# Fitting a nanobody to an ArsR family regulator

A binder for this bacterial ArsR family transcriptional regulator faces a surface where nonpolar helical side chains lie next to loops bearing acidic groups. It has to cover the nonpolar part without stranding polar atoms that were previously satisfied by water.

Target sequence: MDAAEAIAEKADIAADFMSGLANVHRLRILCELAQGERSVTAIIEATGIAQTSVSQHLAKLKKEGIVDFRREHRTLHYFIADPAVVDIMAILYTKFCKA

Starting nanobody: QVQLVESGGGSVQAGGSLRLSCAASGSTSSLKMMAWFRQAPGKGREGVAVISLGIIYADAVKGRFTISQDNAKNTLYLQMNSLKPEDTAMYYCAADNNYAIFKFLEGNDGLAYWGQGTQVTVSS

Predicted starting complex, target first:
Amino acid sequence: MDAAEAIAEKADIAADFMSGLANVHRLRILCELAQGERSVTAIIEATGIAQTSVSQHLAKLKKEGIVDFRREHRTLHYFIADPAVVDIMAILYTKFCKA
Amino acid sequence: QVQLVESGGGSVQAGGSLRLSCAASGSTSSLKMMAWFRQAPGKGREGVAVISLGIIYADAVKGRFTISQDNAKNTLYLQMNSLKPEDTAMYYCAADNNYAIFKFLEGNDGLAYWGQGTQVTVSS
């Protein structure tokens, strides 16, 4: 099976995955996490996005397997958990942010 | 804890080749990212090559350098072909428990684990 046939068979799944990334606030959160793990407070401070919106986006990203967290004492440290998302963020950096 | 030890550096004439190795030991199964960085005299540290889901190279080394990994030995390699004097630098192996890809792209030295470096000198 060639690549075009393989992707066409998974088009619905791929479109849902891309939809999970296609949001300005979620992309800004992912930009922070592309630098290393972050607490919710650190994400709020870096992005300026309202706490409830950050929490809702993180919950969505976690449900989709894009992010996860580890617990350190009473703090949750979020990180990107999907290697494909890491590569996508690198592509976006190169395309839009490269100096 | 992870320890990284580089080897394979040395002096070579322009056009030559070198192969760098980085042996990782300790809690290596937790690593999400491994990379080569370099720092030339008087310049900032820069990312050279990184393995994540795919492989990313600095523009200056594309087509000449190849990063690879032998998971059975927990060893990261950098095959450097067609070397140029501007490749002269201290080369560092680095790794992180997170996909901190922007730190690689920015040349940031804030990754969790670093080797001591191995010198590569390319003479004209």
């Amino acid at each position: 099976m060639d690549a075009a046939e393989a992707i066409a068979e998974k088009a619905d799944i791929a479109a849902d995955f891309m939809s999970g990334l296609a949001n300005v606030h979620r992309l800004r959160i992912l930009c922070e996490l592309a630098q290393g793990e972050r607490s919710v407070t650190a994400i709020i401070e870096a992005t300026g996005i309202a706490q409830t919106s950050v929490s809702q986006h993180l919950a969505k990203l976690k449900k989709e397997g894009i992010v996860d967290f580890r617990r350190e004492h009473r703090t949750l440290h979020y990180f990107i958990a999907d290697p494909a998302v890491v590569d996508i963020m690198a592509i976006l950096y190169t395309k839009f942010c490269k100096a | 804890q992870v320890q990284l030890v580089e080897s394979g550096g040395g002096s070579v004439q322009a056009g030559g080749s070198l192969r760098l190795s980085c042996a990782a030991s300790g809690s290596t199964s937790s690593l999400k990212m491994m990379a080569w960085f370099r720092q030339a005299p008087g310049k900032g540290r820069e990312g050279v090559a990184v393995i994540s889901l795919g492989i990313i190279y600095a523009d200056a080394v594309k087509g000449r350098f190849t990063i690879s990994q032998d998971n059975a030995k927990n060893t990261l390699y950098l095959q450097m072909n067609s070397l140029k004097p501007e490749d002269t630098a201290m080369y560092y192996c680095a790794a992180d428990n997170n996909y901190a890809i922007f730190k690689f792209l920015e040349g940031n030295d804030g990754l969790a684990y670093w080797g001591q470096g191995t010198q590569v000198t390319v003479s004209s």

All structures here are models, and calculation, not experiment, decides whether a mutation strengthens, weakens or maintains binding. Residues are numbered sequentially along each chain, not by an antibody scheme. Mutations are always in the nanobody, and each mutant is made from, and compared with, the best design so far.

At the outset, the nanobody's CDR3 loop stretches from the target's E37 to its Y93, with I101 and F102 forming backbone hydrogen bonds to target A34. In CDR2, L53 rests against target P83 and A84.

## CDR3 near the target's E37 and V86

The Y99L mutant is a poorer predicted binder. Y99 lies against the target's V86, whereas the leucine mutant has no reliably modelled placement. Keeping this position hydrophobic is apparently not enough.

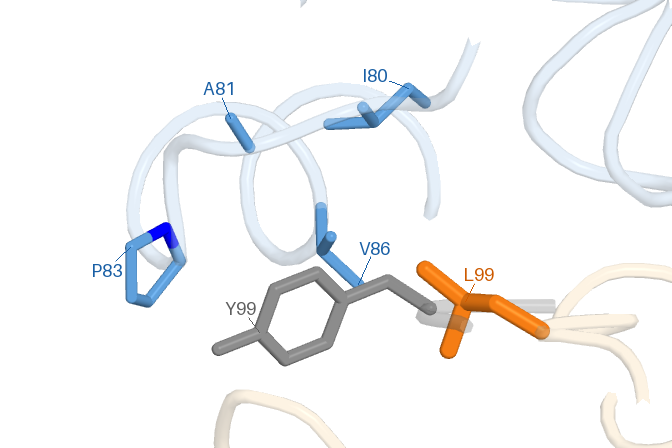
Y99L near target I80, A81, P83 and V86, with the old side chain in gray, the new one in orange and target residues in blue. These views use one predicted model apiece and draw its polar contacts as dashes; some don't hold up in repeat predictions, and the text doesn't count them.

N98S is expected to enhance affinity and is carried forward. Asparagine touches and hydrogen-bonds to the target's E37, while serine sits against G36 instead. A small side chain may fit this target loop well enough to outweigh the lost bond.

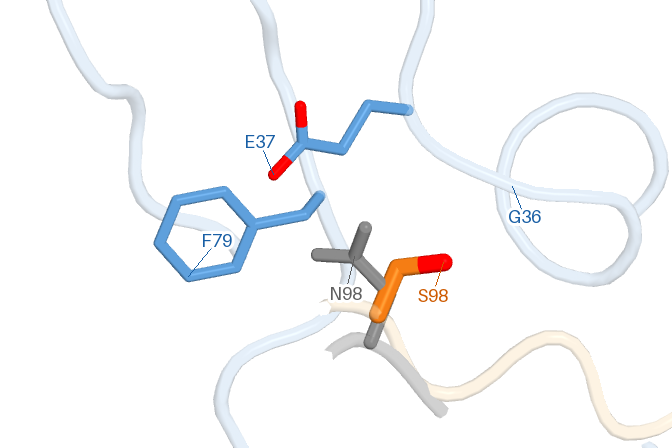
N98S with target G36, E37 and F79.

I101F is strongly disfavored by the calculation. Besides its backbone bond, I101 contacts the target's A34 and V86. With phenylalanine the binding mode becomes uncertain, perhaps because the loop, with its present neighbors, cannot accommodate the ring.

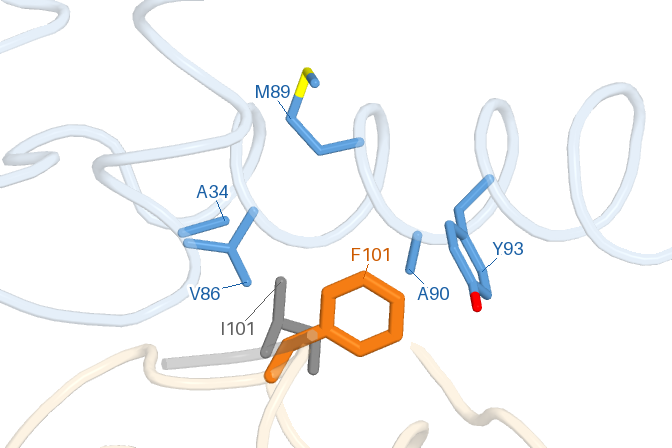
I101F amid target A34, V86, M89, A90 and Y93.

Together, S98T and Y99D are computed to be unfavorable. They replace the serine at target G36 and the tyrosine at target V86, and no dependable complex emerges. Neither mutation can be blamed individually.

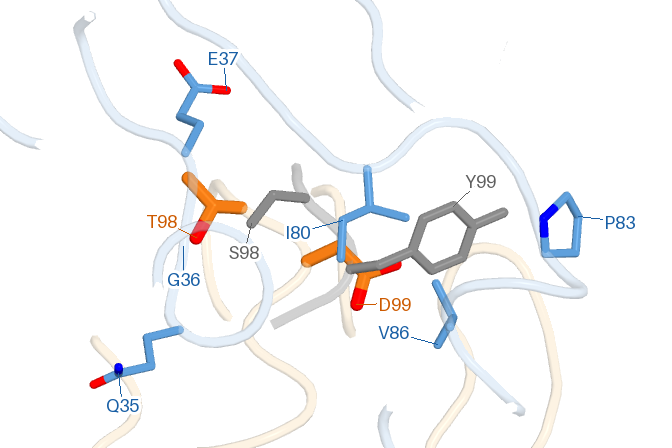
S98T and Y99D with target Q35, G36, E37, I80, P83 and V86.

## CDR2 and CDR3 along the helix from P83 to Y93

L53I is expected to reduce affinity sharply. Leucine meets the target's P83 and A84, but its isomer leaves the nanobody without a settled position. Isoleucine branches nearer the backbone, so shape probably matters here as well as hydrophobicity.

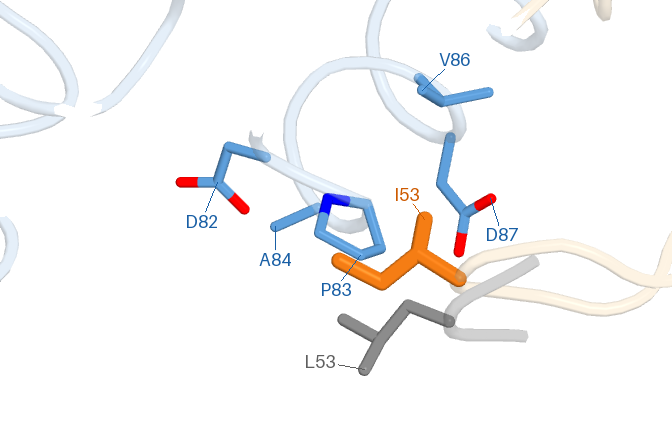
L53I, laid onto the earlier design's pose, with target D82, P83, A84, V86 and D87.

The double mutant F102K and E106I leaves predicted binding about the same and is not kept. F102 covers the target's C31, A34, Q35, M89 and Y93, and E106 also touches Y93. Neither replacement makes a lasting contact, and the nanobody docks differently. The tie therefore does not show that the old contacts are dispensable in the original arrangement.

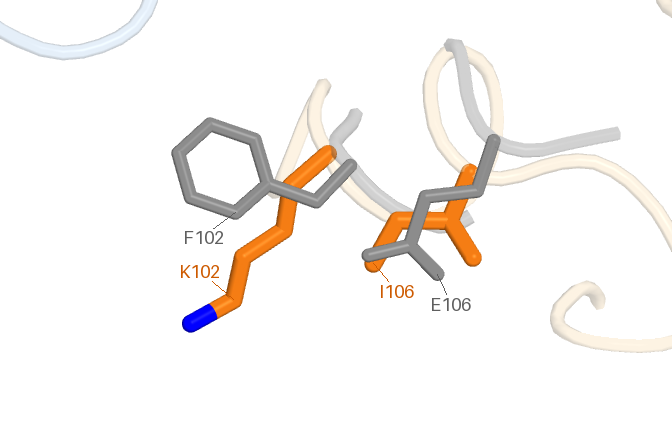
F102K and E106I, with the old binder laid onto the new pose and no target residue close enough to draw.

L105P gives a much poorer predicted binder. Leucine rests on the target's A90 and Y93, while the proline mutant cannot be placed with confidence. Proline shortens the side chain's reach and restricts the backbone, and either could disrupt this contact.

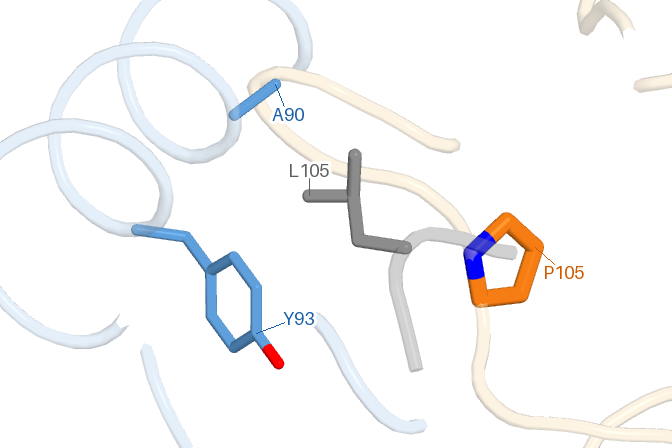
L105P, laid onto the earlier design's pose, beside target A90 and Y93.

L53V is computed to be highly unfavorable. Again, giving up the leucine at target P83 and A84 leaves no trustworthy model. Valine shares isoleucine's early branch and is shorter still, reinforcing the inference that leucine's shape matters.

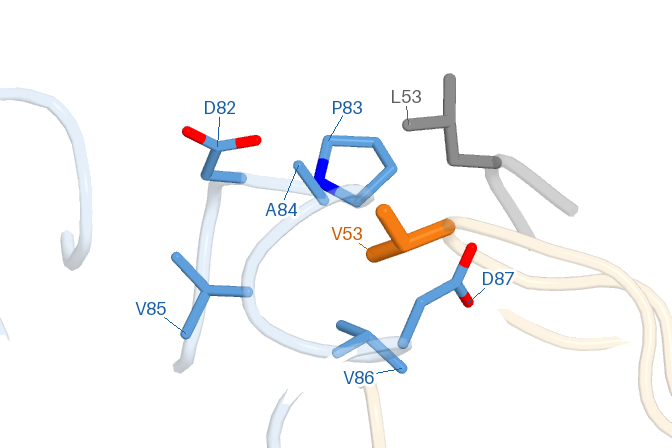
L53V, laid onto the earlier design's pose, with target D82 through D87.

G54S is favored by the calculation and joins the best design so far. Glycine bonds to the target's D87 through its backbone alone. Serine keeps that hydrogen bond and adds one from its hydroxyl, a natural partner for a carboxylate. Elsewhere, the nanobody's K103 comes to rest on target Q35, though it also nears the like-charged R38.

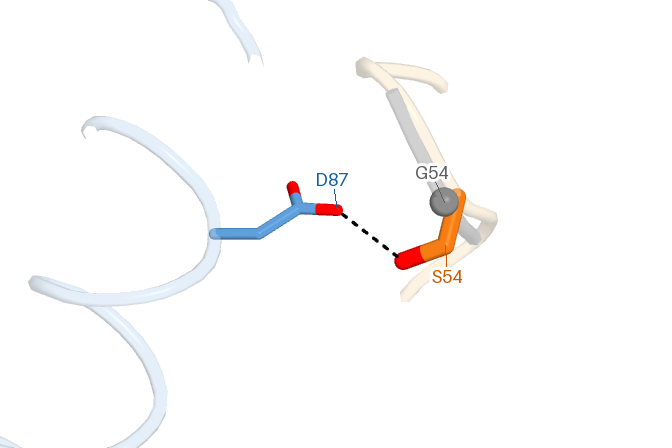
G54S beside target D87.

## The patch between the target's A34 and V86, and its borders

Combining Y99V with I101F gives a better predicted binder, and both are retained. F101 preserves isoleucine's backbone bond and its contacts with target A34 and V86, and extends to I80 and M89. V99 only grazes target L33, A34, G36 and V86. Since I101F alone was strongly disfavored, shrinking residue 99 plausibly makes room for the ring, although Y99V is not tested alone.

CDR2 shifts too. L53 trades target A84 for A81 and V86, and S54 gains contact with V86. The hydrogen bonds to target D87 from S52 and from the S54 backbone are lost.

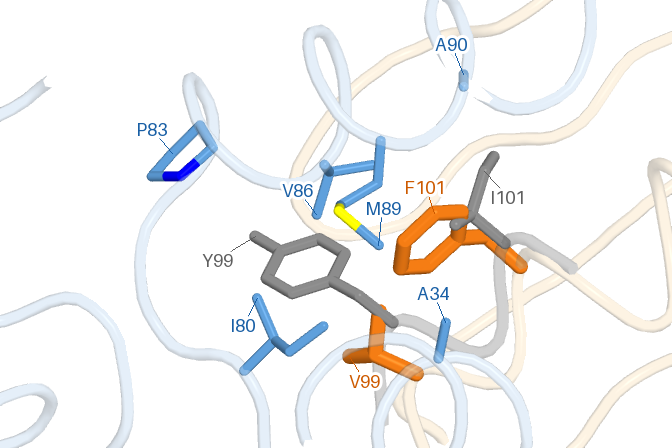
Y99V and I101F with target A34, I80, P83, V86, M89 and A90.

S52R with S98D is expected to reduce affinity greatly. S52 only brushes the target's V86, and S98 now lies against both G36 and E37. The mutant has no well-defined docking. Arginine may be too bulky, or aspartate may be repelled by E37, but the two effects cannot be separated.

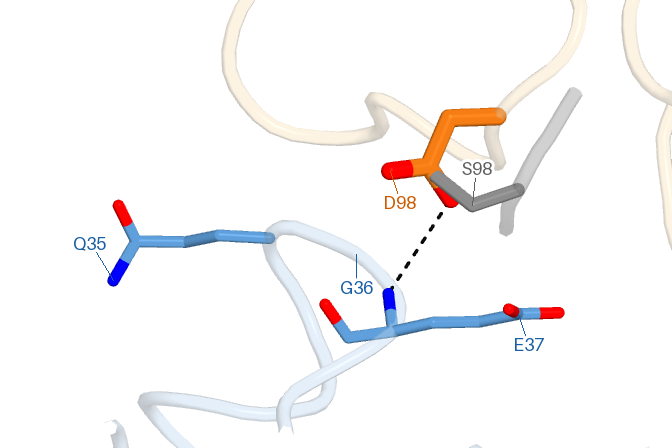
S98D near target Q35, G36 and E37.

The calculation strongly disfavors F101L. Phenylalanine spans the target's A34, I80, V86 and M89, and leucine yields no convincing complex. With the smaller residue at 99, this patch seems to need a broad ring to fill it.

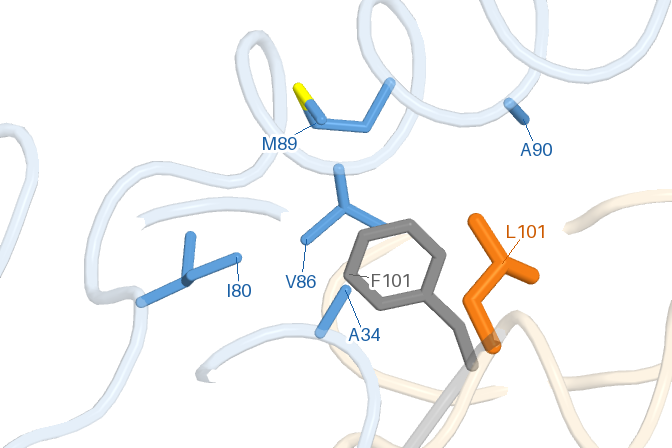
F101L amid target A34, I80, V86, M89 and A90.

The S52G and F102Y mutant is a far poorer predicted binder, and its orientation on the target is unresolved. It gives up a marginal touch on target V86 and adds a hydroxyl to the ring lying on C31, A34, M89 and Y93. Burying that hydroxyl could be costly, but glycine could equally loosen CDR2.

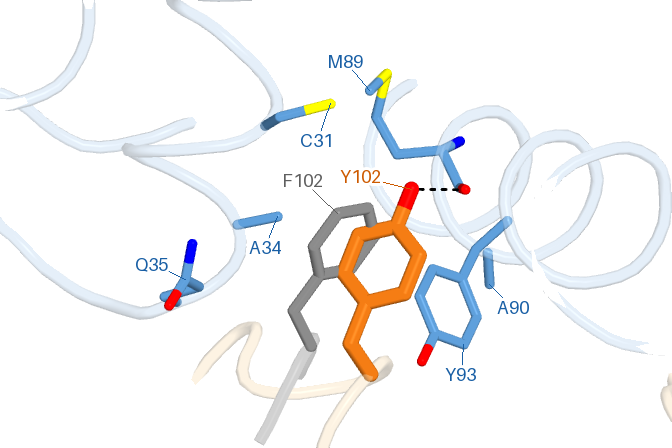
F102Y with target C31, A34, Q35, M89, A90 and Y93.

## The rim near the target's E37, P83 and D87

S98I is computed to be unfavorable. Isoleucine keeps serine's contact with target E37 but loses G36, and the nanobody's E106 loses a hydrogen bond to target Q35. A larger, branched side chain may keep CDR3 from seating closely.

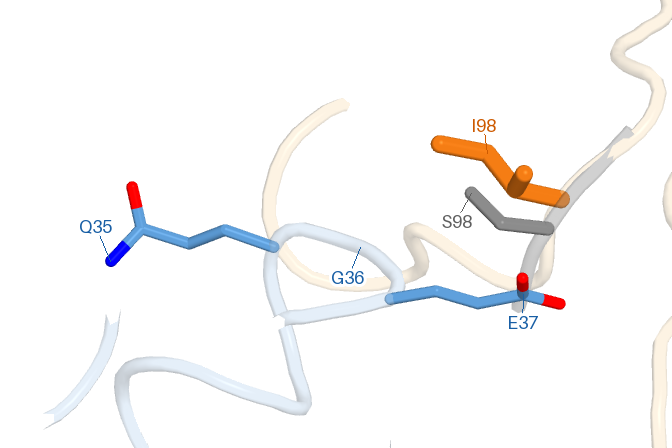
S98I with target Q35, G36 and E37.

S54K is expected to reduce affinity. Lysine still touches the target's V86 and replaces serine's hydrogen bond to D87 with a salt bridge. Opposite charges are no guarantee of a gain: ordering a long side chain and stripping water from it may cost more than the bridge returns.

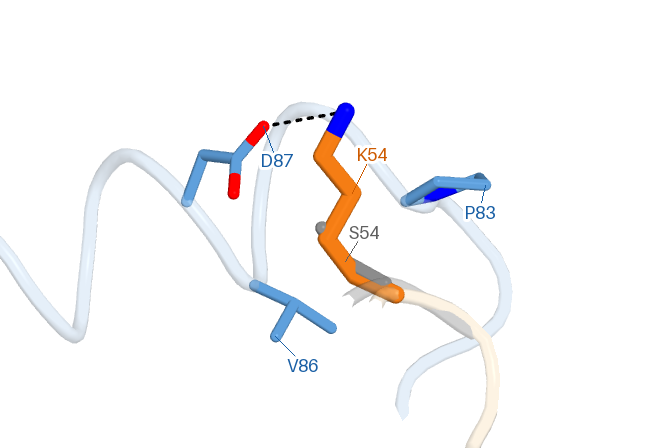
S54K with target P83, V86 and D87.

V99D is computed to be favorable and is adopted. Like valine, aspartate only skims the target's L33, A34, G36 and V86, while the nanobody's L53 gains a contact with target D82. The local contacts do not explain the improvement. Aspartate at 99 was also part of a disfavored mutant, but there its neighbors were T98 and I101.

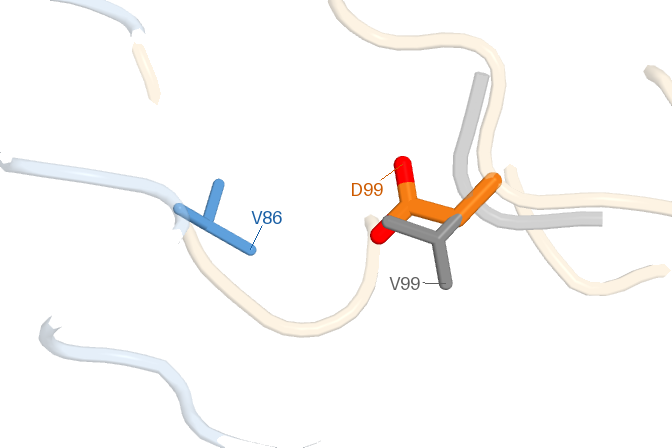
V99D beside target V86.

L53Y with S98T gives a much poorer predicted binder. L53 fits against target A81, D82, P83 and V86, and S98 against G36 and E37. With both enlarged, the model finds no secure arrangement. Crowding at either position would agree with the earlier mutants, but neither is isolated here.

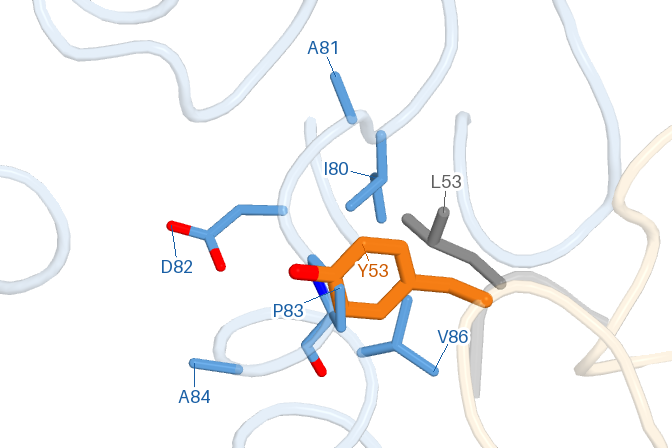
L53Y, laid onto the earlier design's pose, with target I80, A81, D82, P83, A84 and V86.

## What this target wants from a binder

The best design overall carries G54S, N98S, Y99D and I101F. It is a far better predicted binder than the starting nanobody, and its interface is modelled with confidence.

Final nanobody: QVQLVESGGGSVQAGGSLRLSCAASGSTSSLKMMAWFRQAPGKGREGVAVISLSIIYADAVKGRFTISQDNAKNTLYLQMNSLKPEDTAMYYCAADNSDAFFKFLEGNDGLAYWGQGTQVTVSS

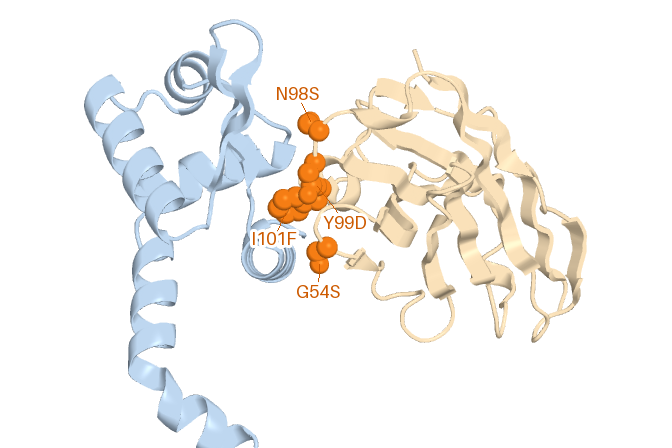
The final complex, with the target in pale blue, the nanobody in pale orange and side chains that differ from the start as orange spheres.

The predictions favor a nonpolar center anchored by backbone hydrogen bonds. The nanobody's F101 and F102 both bond to target A34, and their rings cover C31, I80, V86, M89 and Y93. Phenylalanine at 101 is favored only alongside a small residue at 99, where aspartate does better than valine. Leucines flank the rings, with L53 against the target's A81 to P83 and V86, and L105 against A90 and Y93.

At the rim, the calculations prefer small polar side chains: serine at 54 to hydrogen-bond with target D87, and serine at 98 to fit against G36 and E37. The nanobody's A100 and E106 meet target Q35, though their individual contributions are untested.

The predictions argue against isoleucine or valine at 53, lysine at 54, bulk at 98, leucine at 101 and proline at 105. At this site, they favor side chains matched to the available space over those that merely supply hydrophobicity or an opposite charge.